Mutations in a nanobody directed at a PqqD family protein

The nanobody covered a mixed surface of helices, strands and loops on its target, a PqqD family protein from Bacillota, with hydrophobic side chains lying among many acidic ones. The target sequence may represent one domain of the protein. All structures and binding changes were computed for each variant, not measured.

Target sequence: MASKKLELKDRIIRREDISTTIIDGELGMMSEEKGKYYTLDFIGTRVWELIEQPMTVDELIVLLMKEYEVDRLTCEVDLLELLNKLLKEELIKMAEA

Starting nanobody: QVQLQESGGGLVQPGGSLRLSCAASGSLAGARSLGWYRQAPGKQREQVATISKYGIKGYADSVKGRFTISRDNAKNTVYLQMNSLKPEDTAVYYCNAEFNEELEPSYDSWGQGTQVTVSS

Backbone model:
Amino acid sequence: MASKKLELKDRIIRREDISTTIIDGELGMMSEEKGKYYTLDFIGTRVWELIEQPMTVDELIVLLMKEYEVDRLTCEVDLLELLNKLLKEELIKMAEA
Amino acid sequence: QVQLQESGGGLVQPGGSLRLSCAASGSLAGARSLGWYRQAPGKQREQVATISKYGIKGYADSVKGRFTISRDNAKNTVYLQMNSLKPEDTAVYYCNAEFNEELEPSYDSWGQGTQVTVSS
Repeated sequence: MASKKLELKDRIIRREDISTTIIDGELGMMSEEKGKYYTLDFIGTRVWELIEQPMTVDELIVLLMKEYEVDRLTCEVDLLELLNKLLKEELIKMAEA
Repeated sequence: QVQLQESGGGLVQPGGSLRLSCAASGSLAGARSLGWYRQAPGKQREQVATISKYGIKGYADSVKGRFTISRDNAKNTVYLQMNSLKPEDTAVYYCNAEFNEELEPSYDSWGQGTQVTVSS
């Protein structure tokens, strides 16, 4: 219930200890710590690529709106749902400024 | 396993239009993404258009402004409206639906394909 929820100004980055591979053109991720395997769809795969370097949620929205047909509110909802799940699964982390 | 069946392909003159349909045997409401791909002889299959469960749409640069993807969850159908068709659009077009709970291994369904031929 009291889990951290990302906000537009939060800066995020990949965790370094996540192994990745391409499966059928989409990203697969292995957390060795948790022993879990995860996959991302086409948008999630692109988001993972973009957060190789630290980036705010707002910056991600701007970049995705350039690449995809989407209004800002829809992009924000979809992205935050994805990012909050990635954070909960410890696949991404908060970055320091 | 959801099964997909494409229809609406055919022979059309350059500048013409076609509407492809992809009927699913079950609900598409749970799909995290739906898409159209195409493969021309001797080429790798390429993504043409995608739509996420939230309605975010992506298009290949070669079709932007000419093609429109849409979905009708009540009919379990995905559409590709193709306008201003060119000979280079000639290919077999495949429908794809990707299912999974978020961050779980993906499960894809592919249709059998429908031929689109653009020729004078």

Numbering is sequential along each chain and follows no antibody scheme. In the starting model, the binder's CDR1 lay near target E26, T39, D41 and F42. CDR2 covered target F42, I43, Y68 to V70, D78 and E81, while CDR3 reached the strand at Y38 to L40 and the helix bearing K85 and L86. All mutations were in the binder. Each trial was built on and compared with the baseline, the best design up to that point.

Trial 1. K53L/Y54R/E98R changed two CDR2 residues and one in CDR3. K53 had no steady target contact, Y54 packed against target D78 and E81 and hydrogen-bonded to the latter, and E98 sat near the like charge of target E26. Predicted binding after these mutations was stronger, and the variant became the baseline. R54 formed salt bridges with target D78 and E81, while R98 formed one with E26, hydrogen-bonded to T39 and touched D41. L53 made no steady contact, and binder R32 lost its hydrogen bond to target T39. Better charge matching probably explained the gain, although no single mutation could be credited.

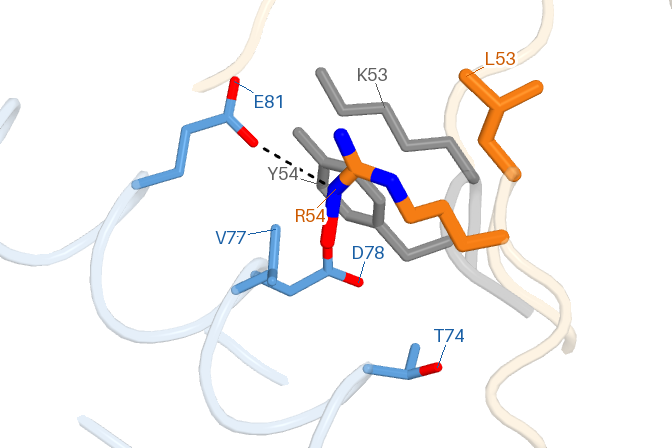
Y54R and K53L with target T74, V77, D78 and E81; in the close-ups, old side chains are gray, new ones orange and target residues blue. Here and below, any dashes link polar atoms that lie close in one sampled model; only those that persist from model to model count as bonds in the text.

Trial 2. Y59K/R98S/L103F altered Y59, which grazed target E69, the salt-bridging R98, and L103 in CDR3. L103 packed against target L40, K85 and L86 and shared a backbone hydrogen bond with T39. The predicted result was a large setback, with no reliable placement of the binder. Losing the arginine's charge or crowding the leucine's site with a ring could each have contributed.

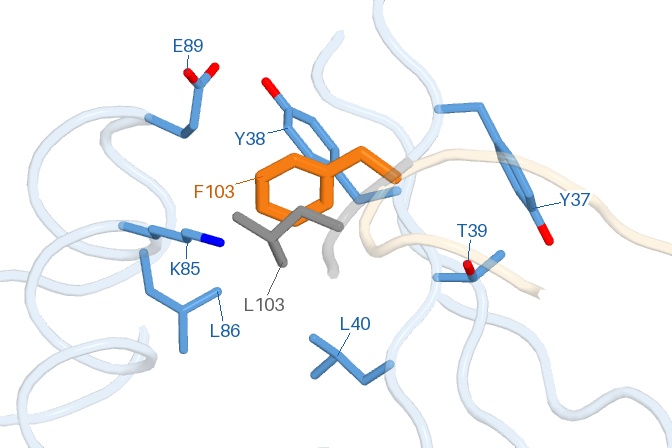
L103F with target Y37 to L40, K85, L86 and E89.

Trial 3. L103G removed the side chain that lay against target L40, K85 and L86. With this mutation in place, the binder was predicted to underperform the baseline. G103 kept no steady contact, and its neighbours also let go: binder E102 left target L82 and D41, and binder E104 lost its backbone hydrogen bond to target T39. The leucine probably anchored this stretch of CDR3, whereas glycine offered little hydrophobic surface and more flexibility.

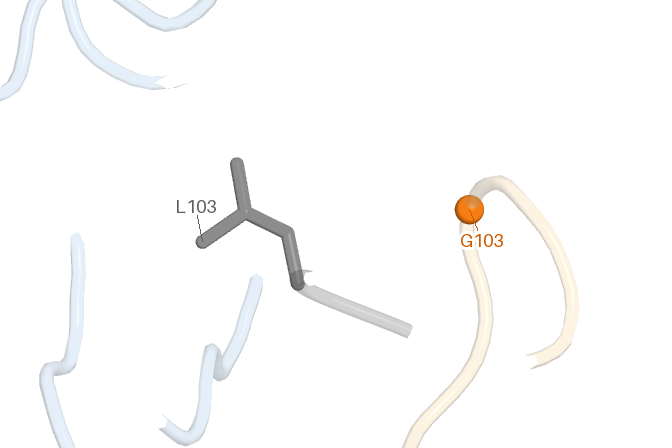
L103G, with the earlier binder superimposed on the variant's pose and no target residue near enough to draw.

Trial 4. R32N/T50S/L103R replaced R32 in CDR1, which formed a salt bridge with target D41 in the baseline, T50 in CDR2, which touched target F42, and the leucine beside target L40 and L86. Binding after these mutations was predicted to be far weaker, and the complex had no dependable pose. The variant both removed a favourable charge and brought a charge to a largely hydrophobic site, but these likely costs could not be separated.

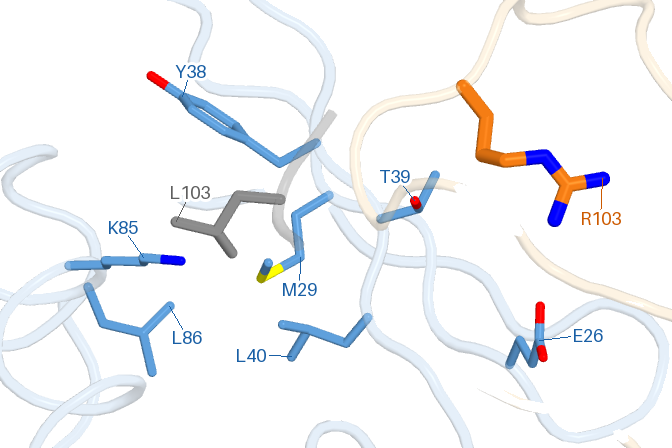
L103R superimposed on the baseline pose, with target E26, M29, Y38 to L40, K85 and L86.

Trial 5. I56Q changed a CDR2 residue that nestled among target I43, Y68, V70, T74 and D78. The predicted outcome was a large setback, leaving the binder's position uncertain. Because the mutation stood alone, the loss could be assigned to position 56. A polar amide was probably a poor substitute for a branched hydrocarbon against the nonpolar surfaces of target I43, Y68 and V70.

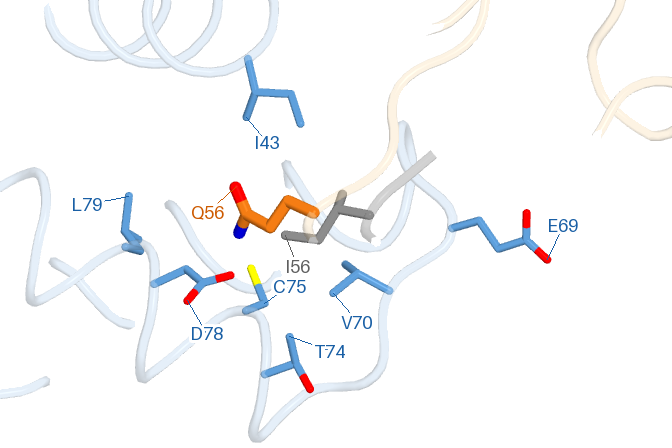
I56Q with target I43, E69, V70, T74, C75, D78 and L79.

Trial 6. T50N/R54I/S106N altered T50 beside target F42, R54 with its salt bridges to target D78 and E81, and S106 in CDR3, which touched target T39 and made a backbone hydrogen bond there. With these in place, the binder was predicted to fall far short of the baseline, and no convincing complex emerged. Isoleucine cannot pair with carboxylates, which made R54I a plausible cause, though the two asparagines could also have mattered.

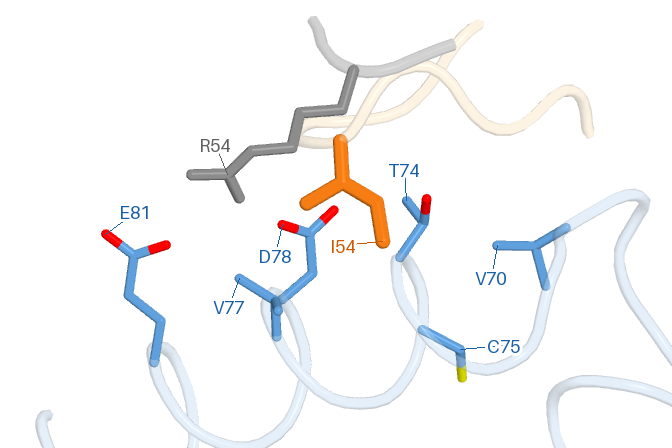
R54I superimposed on the baseline pose, with target V70, T74, C75, V77, D78 and E81.

Trial 7. P105L replaced a CDR3 proline that rested on target Y37. Modelled binding after P105L was weaker. L105 still touched Y37, and binder S106 gained a hydrogen bond to target T39, but binder L103 lost target L40 and binder E102 moved off target L82 and D41. The proline's rigid ring may therefore have served mainly to shape the loop and position its neighbours.

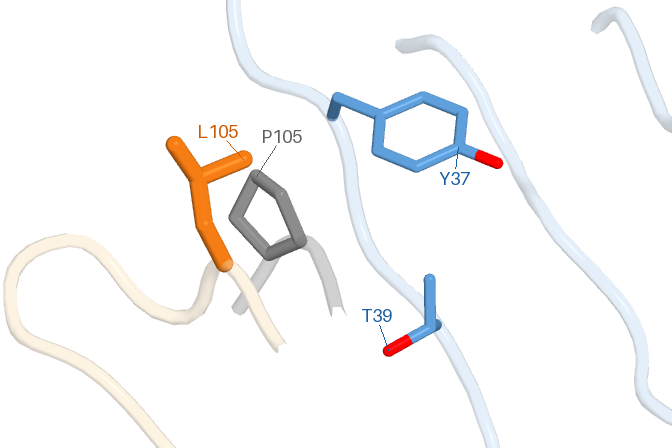
P105L with target Y37 and T39.

Trial 8. T50D placed an acid where threonine had packed against target F42. The change was predicted to be neutral, and the baseline was retained. D50 kept the F42 contact. Elsewhere, binder K57 gained a salt bridge with target E69, and binder R98 and S106 gained hydrogen bonds to target D24 and E26, respectively, while R98 lost its packing on E26. Position 50 apparently tolerated another compact side chain, and the added polar contacts brought no net benefit.

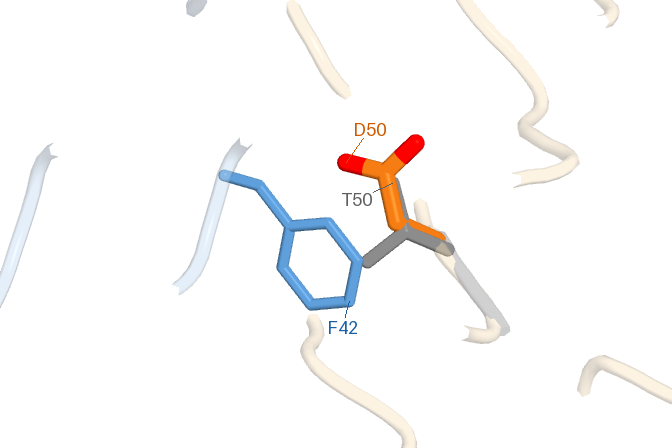
T50D with target F42.

Trial 9. I56N put a short amide in place of the isoleucine lying among target I43, Y68, V70, T74 and D78. With I56N in place, the binder was predicted to rank far below the baseline and could not be placed with confidence. Since asparagine and glutamine fared alike despite their different lengths, polarity was the likelier problem.

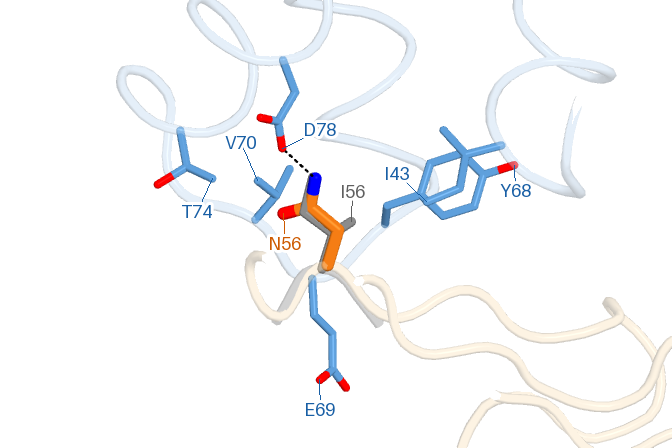
I56N with target I43, Y68, E69, V70, T74 and D78.

Trial 10. S106P replaced the serine that touched target T39 and made a backbone hydrogen bond with it. Predicted binding after S106P was about the same, so the mutation was not carried forward. P106 kept the packing but not the hydrogen bond. Binder E101 gained a salt bridge with target K85, and binder Q47 and R54 reached target F42 and T74, respectively. Packing on target D24, E26 and Y37 was lost, and these shifts may have cancelled out.

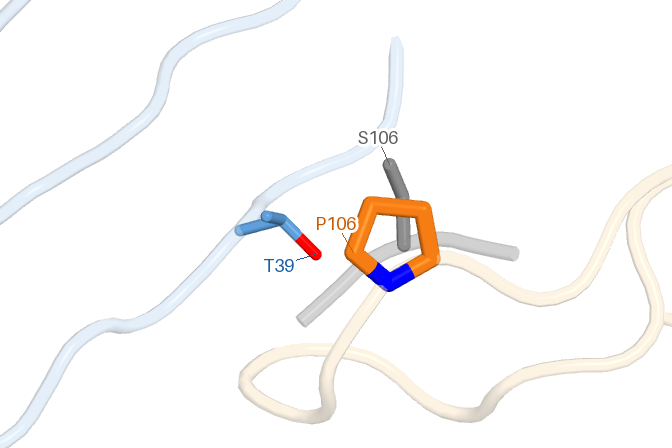
S106P with target T39.

Trial 11. R54Y/L103D/P105Y restored the original tyrosine in place of the arginine paired with target D78 and E81. It also replaced the leucine against target L40, K85 and L86 and the proline on target Y37. The prediction was a large setback, with no well-defined pose. Y54 had been compatible with a pose in the starting design, so suspicion fell more on the CDR3 pair, which put an acid at a hydrophobic contact and removed the loop's proline.

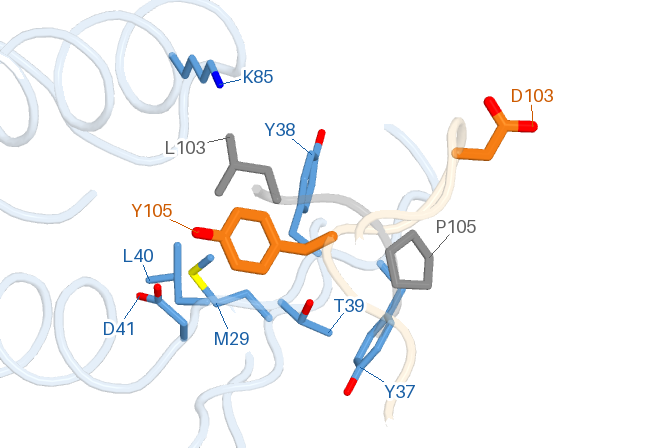
L103D and P105Y superimposed on the baseline pose, with target M29, Y37 to D41 and K85.

Trial 12. I56L exchanged the isoleucine touching target I43, Y68, V70, T74 and D78 for its isomer. With I56L in place, the binder was expected to underperform the baseline. L56 kept I43, Y68 and V70 and reached F42, but lost T74 and D78. New contacts from binder R54, L103 and S106 did not compensate. Leucine cost less than either amide, suggesting that the site needed hydrophobicity first and isoleucine's particular branching second.

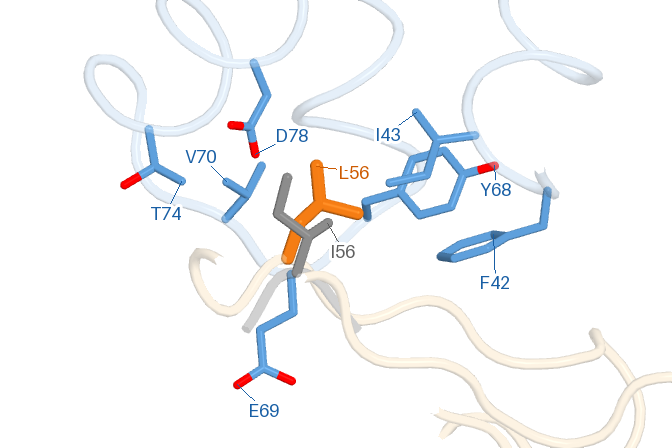
I56L with target F42, I43, Y68 to V70, T74 and D78.

Trial 13. T50W/K57Q/G58L changed three CDR2 residues. T50 packed against target F42, K57 touched target E69 and shared a backbone hydrogen bond with it, and G58 only brushed target F42 and Y68. Computed binding after these mutations was far weaker, and the binder found no reliable orientation. Two bulkier side chains may have crowded target F42, and a positive charge beside E69 was removed, but the responsible change was not isolated.

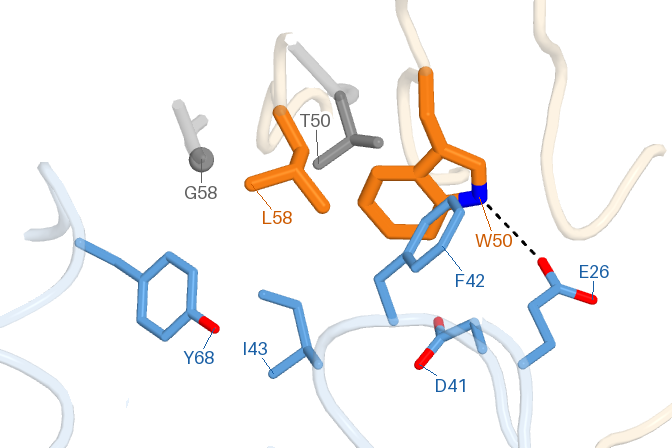
T50W and G58L with target E26, D41, F42, I43 and Y68.

Trial 14. S33E lengthened and charged a CDR1 residue that lay against target F42. The predicted result was a setback. E33 still touched F42 but sat near the like charge of target D41. Binder T50 lost target F42, binder R45 lost a salt bridge with target D24, and binder R98 stopped packing on target E26, despite a few gains elsewhere. Repulsion and added bulk were both plausible causes.

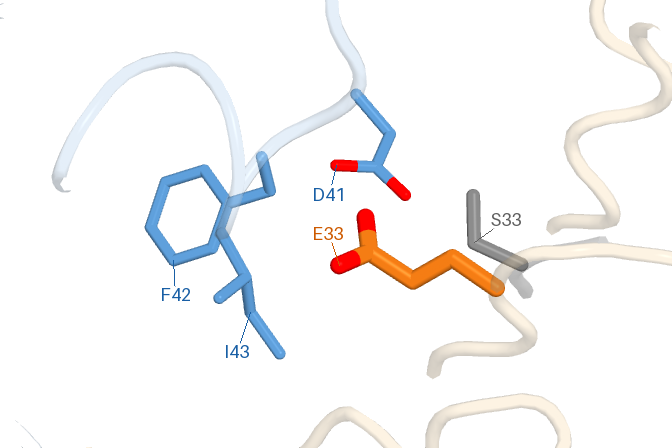
S33E with target D41, F42 and I43.

Trial 15. I51F/I56E/D108E altered I51, which scarcely reached target F42, I56 among target I43, Y68, V70, T74 and D78, and D108 near the like charge of target E26. With these in place, the binder was predicted to trail the baseline by a wide margin, without a credible pose. I56E was the likeliest cause given the earlier polar substitutions there, particularly as it brought an acid toward target D78. It was not tested alone.

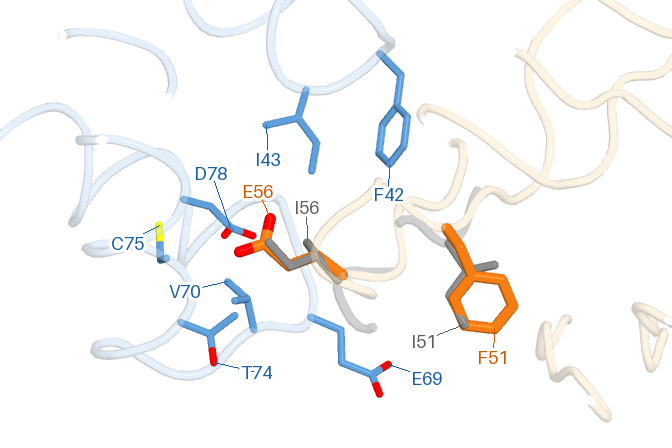
I56E and I51F superimposed on the baseline pose, with target F42, I43, E69, V70, T74, C75 and D78.

Trial 16. S33R put a long basic side chain in place of the serine against target F42. Binding after S33R was predicted to be weaker. R33 formed a salt bridge with target E26 but gave up F42, while binder E102 came near the like charge of target E81 and binder W110 lost target D24. As both charges had lowered predicted binding at position 33, the site probably favoured a small, neutral residue.

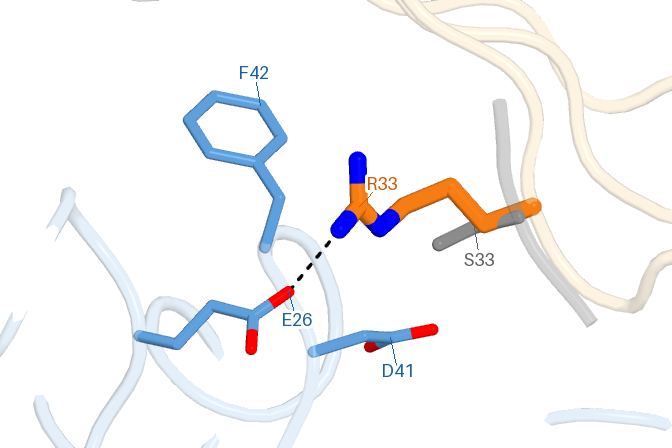
S33R with target E26, D41 and F42.

Trial 17. G58D added a short acidic side chain where glycine had made only faint contact with target F42 and Y68. The predicted result was an improvement, and the variant became the baseline. D58 packed against both aromatic residues. Binder K57 gained a salt bridge with target E69, binder R32 regained its hydrogen bond to target T39, and binder E102 hydrogen-bonded to the backbone of target D41, although binder W110 lost target D24. Aspartate may have filled a small gap and steadied CDR2; the contacts showed no clear role for its charge.

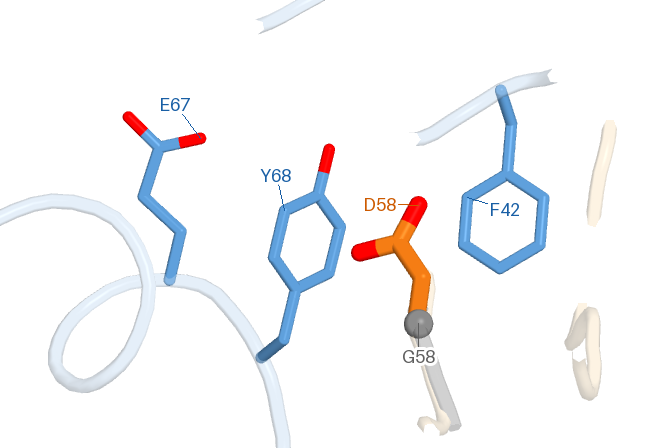
G58D with target F42, E67 and Y68.

The best design overall carried K53L/Y54R/G58D/E98R. Its predicted binding was far better than that of the starting nanobody, and its interface was modelled with moderate confidence.

Final nanobody: QVQLQESGGGLVQPGGSLRLSCAASGSLAGARSLGWYRQAPGKQREQVATISLRGIKDYADSVKGRFTISRDNAKNTVYLQMNSLKPEDTAVYYCNARFNEELEPSYDSWGQGTQVTVSS

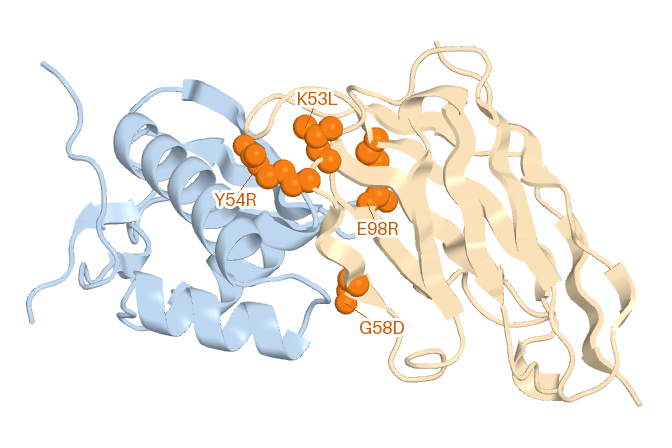
The final complex, with the target pale blue, the binder pale orange and side chains that differ from the start as orange spheres.

The predictions favoured two hydrophobic anchors on the binder: isoleucine at 56 against target I43, Y68 and V70, and leucine at 103 against target L40, K85 and L86, apparently supported by proline at 105. Arginines at binder 54 and 98 suited the target's acidic D78, E81 and E26, although their benefit was seen only together and alongside K53L. Binder R32 and K57 supplied further salt bridges, and backbone hydrogen bonds tied CDR2 to target E69 and CDR3 to target T39. Around target F42, the predictions favoured compact binder residues: serine at 33, threonine or aspartate at 50, and aspartate over glycine at 58. They argued against polar residues at 56, removal of the side chain at 103, replacement of the proline at 105, and long charged residues at 33, even one that formed a new salt bridge.